Student: The target is CBS from Candidatus Defluviicoccus seviourii, possibly a single domain of it: MVHSSVRSLLTGRDLIVLSPLQTVFEAAGILSSQIIGGAPVLEGDQLVGIFTERDVLRRVVASDRDPKATRVGDVMTPRPRTIEAAAPLVKAFAMMCAGQFRHLPVMDGDGTVVAMLSMRDIPVEYRILHQQWSDWTKLDTYPSAAI

The starting minibinder is: SEELKKESIKTFKEMVKATKKQLKENPDLSEELKDILNNLISQPKKAIKKIKKGEVSDEQIIKLLIIFGLFFFMVSKMVEEEAKKIKEAKQ

What is the site like?

Tutor: It is mostly helical, with one stretch of the target running from Val90 to Ala98 and another from Tyr126 to Asp140. Loops add residues such as Val2, Arg81 and Pro88. All structures and binding effects here are computed estimates, untested by experiment.

Student: The first candidate has Asn39Ser in binder helix 2 and Phe71Met in helix 3. What happens?

Tutor: The pair is predicted to strengthen binding. The starting design has no reliable placement, whereas now Ser39 rests against the target's Ala98, and Met71 against its Phe93, Ala94, Cys97 and Trp133. Flexible methionine may suit that hydrophobic patch, though neither swap can be credited alone. This becomes the template, the best design so far, on which we build.

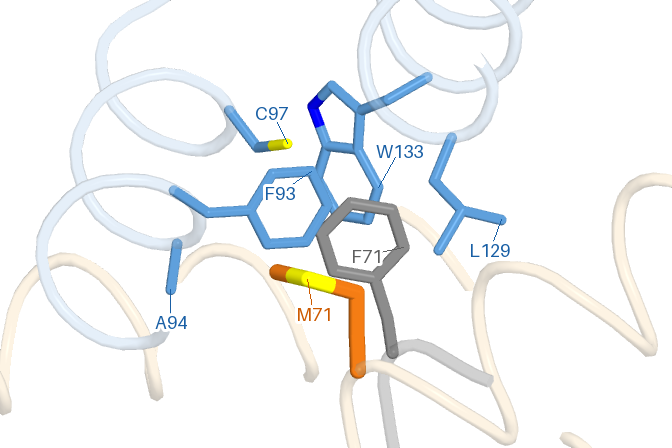
Phe71Met, with the old side chain gray, the new one orange, and target residues Phe93, Ala94, Cys97, Leu129 and Trp133 blue. Only one of the repeated predictions is pictured each time, with dashes for its possible hydrogen bonds; the discussion ignores those that don't recur across predictions.

Student: What about Met78Leu, in helix 3?

Tutor: It is expected to enhance affinity. Methionine lies against the target's Val90 and Lys91; leucine keeps both and adds Pro88. Its branched end probably fills this spot more snugly. Leu78 joins the template.

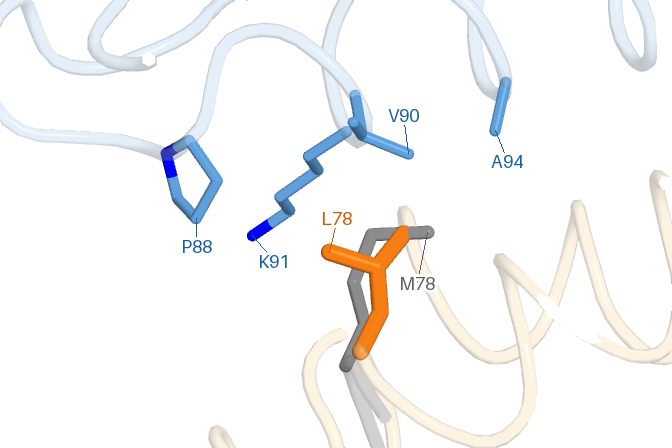
Met78Leu beside the target's Pro88, Val90 and Lys91.

Student: And Glu82Leu, a turn further along?

Tutor: That candidate is expected to be a far weaker binder. Glu82 forms a salt bridge with the target's Lys91, and with leucine the binder has no dependable pose at all. The charge pair seems to help anchor it, so Glu82 stays.

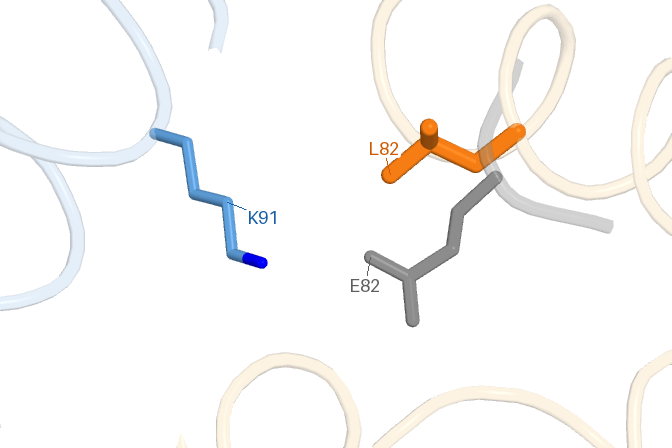
Glu82Leu next to the target's Lys91.

Student: How does Met74Phe fare in the same helix?

Tutor: Predicted binding is about the same. Both side chains touch the target's Val90 and Phe93, and the ring also reaches Tyr126. An extra contact need not bring a gain, and the template keeps Met74.

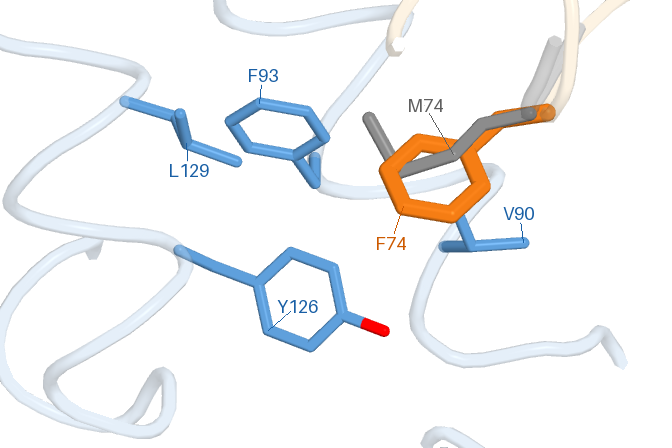
Met74Phe among the target's Val90, Phe93, Tyr126 and Leu129.

Student: What does Glu32Asp do in helix 2?

Tutor: It is predicted to strengthen binding. Glutamate simply leans on the target's Arg81 and Met95, while aspartate stays against Met95 and makes a salt bridge with Arg81. The shorter chain may place the charge better. The binder's Met74 also picks up the target's Tyr126. Asp32 is carried forward.

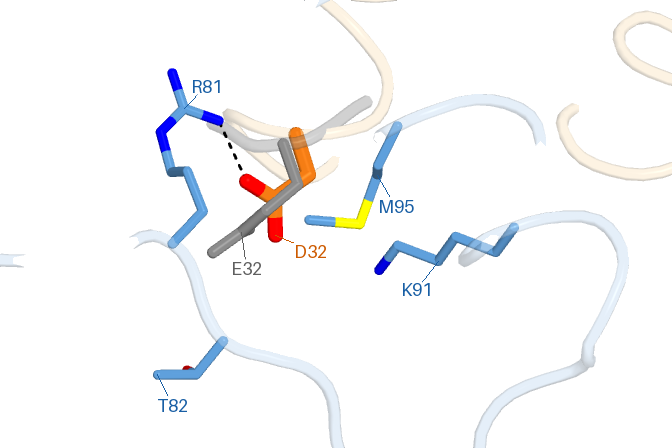
Glu32Asp near the target's Arg81 and Met95.

Student: Back in helix 3, what about Leu78Phe?

Tutor: It is expected to reduce affinity sharply. Phenylalanine keeps the target's Pro88 and Lys91 but loses Val90, which suggests that the rigid ring cannot settle where leucine does. Leu78 remains.

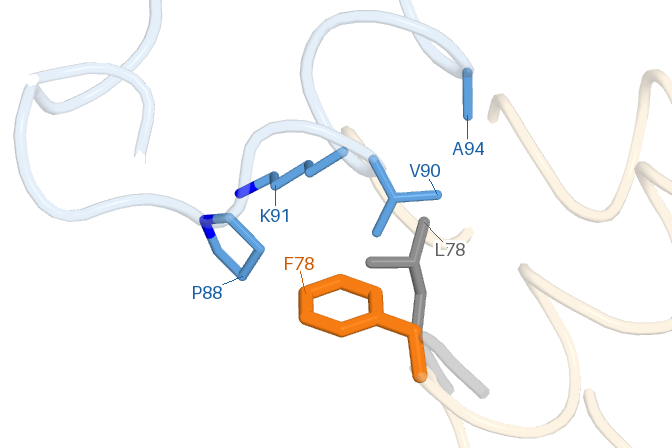
Leu78Phe with the target's Pro88, Val90 and Lys91.

Student: And Gln60Ile, early in that helix?

Tutor: Expected affinity hardly moves. Glutamine touches the target's Leu139, while isoleucine finds no lasting partner. Elsewhere, the binder's Gln43 gains packing on the target's Trp136, and its Lys50 loses packing on Asp140. The Leu139 contact looks dispensable here, and the template is unchanged.

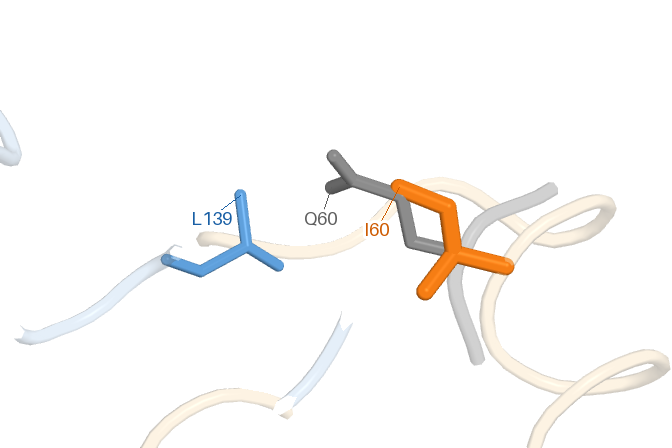
Gln60Ile near the target's Leu139.

Student: Suppose we combine Gln43Asp in helix 2 with Gly69Gln in helix 3?

Tutor: Binding is predicted to weaken greatly. Gln43 lies on the target's Trp133 and hydrogen-bonds to Trp136; aspartate keeps only the Trp133 contact. Neither residue at binder position 69 steadily touches the target. The binder's Met74 loses the target's Tyr126, though its Lys50 gains a hydrogen bond to the Leu139 backbone. A short, charged side chain may sit poorly by the tryptophans, but Gln69 could also disturb the binder's own packing. Both swaps are dropped.

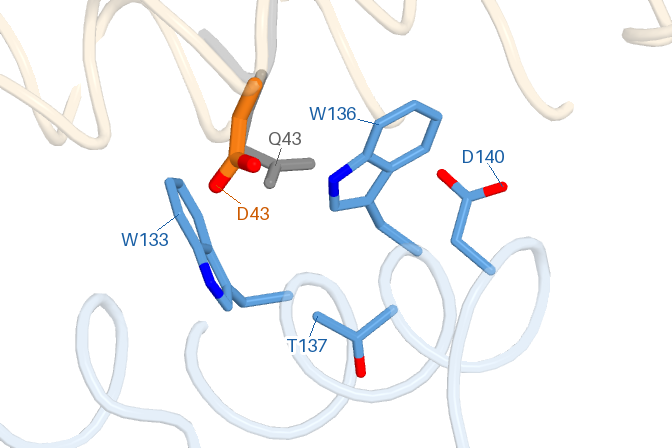
Gln43Asp beside the target's Trp133 and Trp136.

Student: What about Gln43Tyr with Lys46Ile, both in helix 2?

Tutor: This candidate is expected to be a weaker binder. Tyr43 covers the target's Trp133, Trp136 and Thr137 and hydrogen-bonds to Gln100, but lacks glutamine's bond to Trp136. Ile46 touches Trp136 and Asp140, yet cannot make lysine's salt bridge to Asp140. The lost polar pairings may outweigh the added packing, so the template stands.

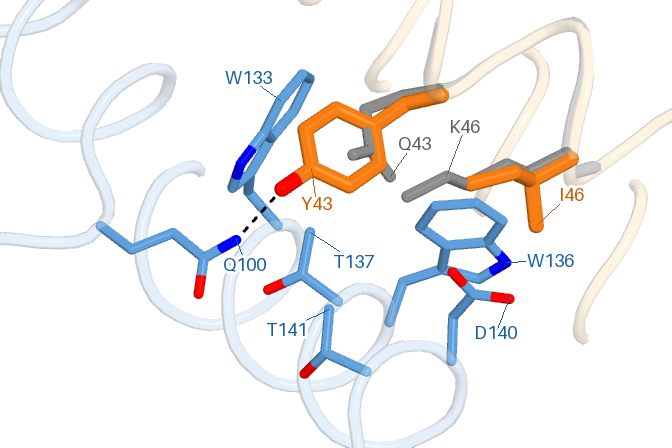
Gln43Tyr and Lys46Ile with the target's Gln100, Trp133, Trp136, Thr137 and Asp140.

Student: And Ser39Val with Lys49Arg, in the same helix?

Tutor: Together they are expected to enhance affinity. Valine keeps serine's contact with the target's Ala98 and adds Trp133, a natural neighbor for a small hydrophobic group. Position 49 has no stable target contact with either residue. Valine is therefore the likelier cause, though it isn't tested alone. Both enter the template.

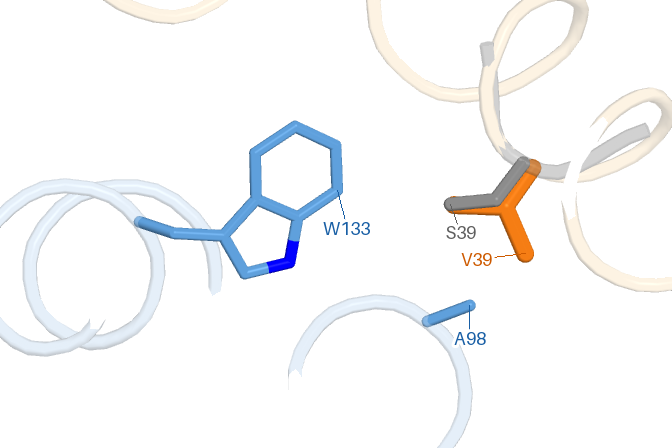
Ser39Val by the target's Ala98 and Trp133.

Student: What comes of Asp32Ile in helix 2 plus Leu78Met in helix 3?

Tutor: They are predicted to weaken binding considerably. Ile32 touches the target's Arg81 and Met95 but forfeits the salt bridge, and Met78 holds Val90 and Lys91 but gives up Pro88. Each removes a contact that came with an earlier gain, so both probably contribute. Asp32 and Leu78 stay.

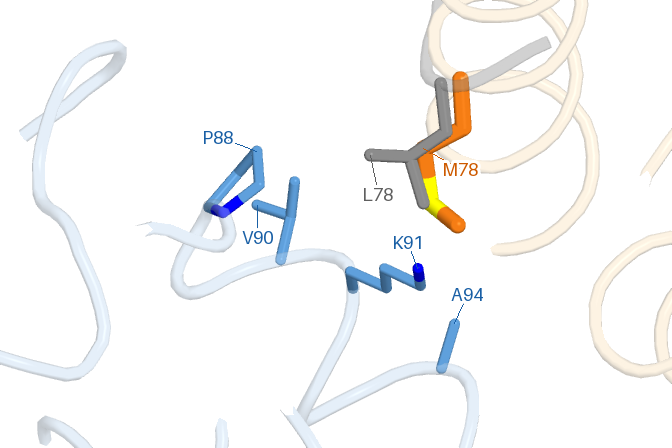
Leu78Met against the target's Pro88, Val90 and Lys91.

Student: How about Lys46Arg in helix 2, with Met74Ile and Glu81Tyr in helix 3?

Tutor: The result is expected to be a stronger binder. Arg46 preserves the salt bridge to the target's Asp140 and the packing on Trp136, adding a hydrogen bond to the Trp136 backbone. Ile74 meets Val90, Phe93 and Tyr126, just as methionine does. The binder's Glu81 has no regular partner, whereas Tyr81 reaches the target's Val2 and Pro88. The binder's Ser30 also gains a hydrogen bond to Lys91, and its Met71 a contact with Leu129. Arginine's reach and tyrosine's broad ring could both help, but their shares are unknown. The template takes all three swaps.

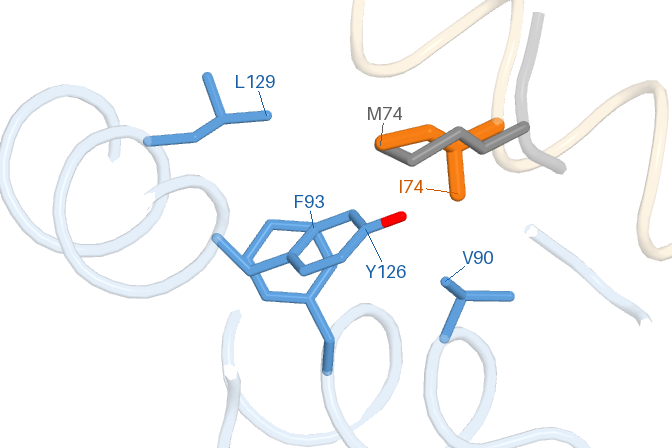
Met74Ile amid the target's Val90, Phe93, Tyr126 and Leu129.

Student: And Leu78Ala with Glu82Asp, late in helix 3?

Tutor: That pair is expected to reduce affinity greatly. Alanine touches the target's Val90 and Lys91 but misses Pro88, while Asp82 still forms a salt bridge with Lys91. The binder's Ser30 loses its bond to Lys91, and its Tyr81 loses Val2. Shortening both side chains may loosen this whole corner, even with the charge preserved. Neither is kept.

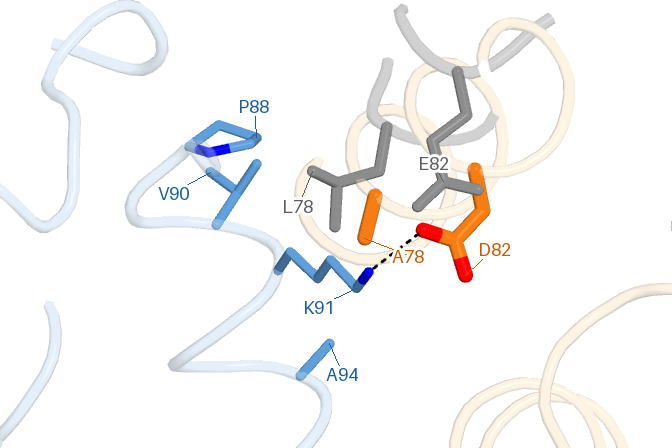
Leu78Ala and Glu82Asp facing the target's Pro88, Val90 and Lys91.

Student: What does Leu64Ile do, earlier in that helix?

Tutor: It leaves predicted affinity essentially unchanged. Both isomers rest on the target's Trp136, which seems indifferent to where the chain branches. The template retains Leu64.

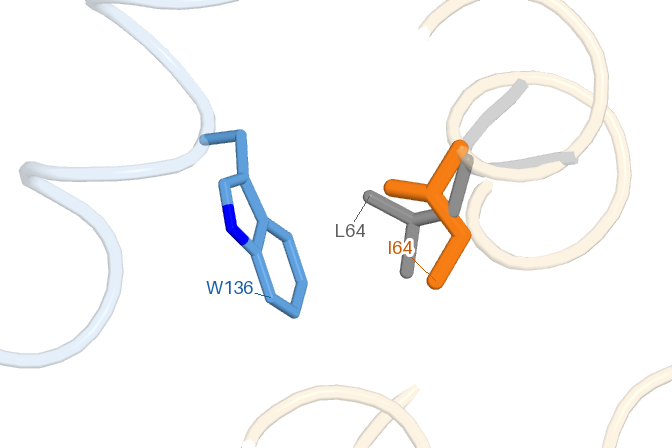
Leu64Ile against the target's Trp136.

Student: And Phe68Leu, one turn on?

Tutor: The candidate is expected to bind about as well as the template. Phenylalanine spans the target's Trp133 and Trp136, leucine reaches only Trp133, and the binder's Met71 loses Leu129. The contacts don't explain why these losses cost so little. Phe68 stays.

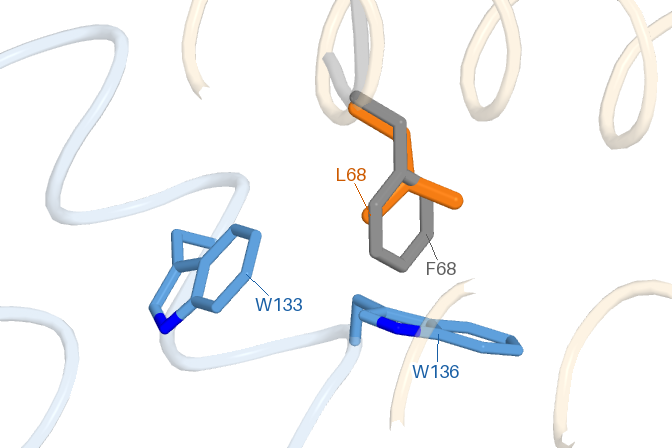
Phe68Leu beside the target's Trp133 and Trp136.

Student: What about Met71Pro, in the middle of helix 3?

Tutor: It is predicted to weaken binding severely. Met71 nestles among the target's Phe93, Cys97, Leu129 and Trp133, and with proline no trustworthy pose remains. Proline lacks methionine's reach and cannot donate a backbone hydrogen bond, so it probably both empties the patch and distorts the helix. Met71 is retained.

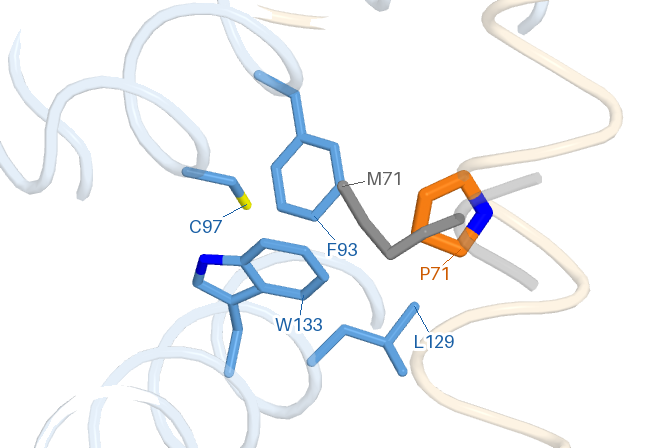
Met71Pro with the target's Phe93, Cys97, Leu129 and Trp133.

Student: Which design comes out best overall?

Tutor: The template carrying Glu32Asp, Asn39Val, Lys46Arg, Lys49Arg, Phe71Met, Met74Ile, Met78Leu and Glu81Tyr. It has a confidently modeled interface and is expected to be a far stronger binder than the start. Its sequence is: SEELKKESIKTFKEMVKATKKQLKENPDLSEDLKDILNVLISQPKRAIRKIKKGEVSDEQIIKLLIIFGLMFFIVSKLVEYEAKKIKEAKQ

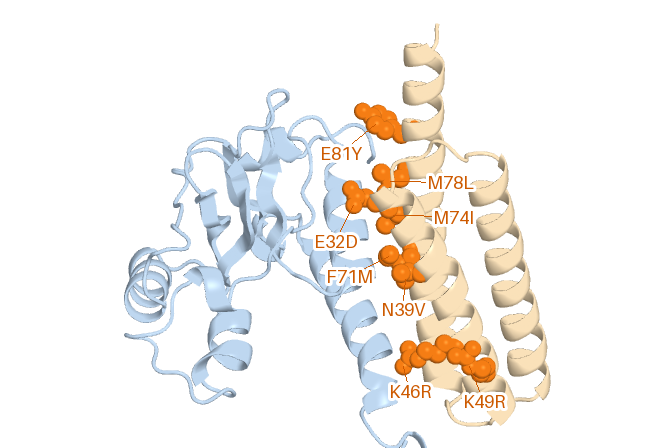
The final complex, with the target pale blue, the binder pale orange, and side chains that differ from the start as orange spheres.

Student: So what does this target want from a binder?

Tutor: The predictions favor a hydrophobic center with matched charges around it. On binder helix 3, that means methionine at 71 for the target's Phe93, Cys97 and Trp133, and leucine at 78 to span Pro88, Val90 and Lys91. Binder positions 64, 68 and 74 tolerate other hydrophobic side chains. On helix 2, the favored combinations put valine at 39 and glutamine at 43 by the target's Trp133.

Around the rim, the models favor the binder's Asp32 opposite the target's Arg81, Glu82 opposite Lys91, and a positive residue at 46 opposite Asp140. The binder's Tyr81 may usefully extend the packing to the target's Val2 and Pro88. They argue against trading those charges for hydrophobic groups, putting a ring or a much smaller residue at 78, or placing proline at 71.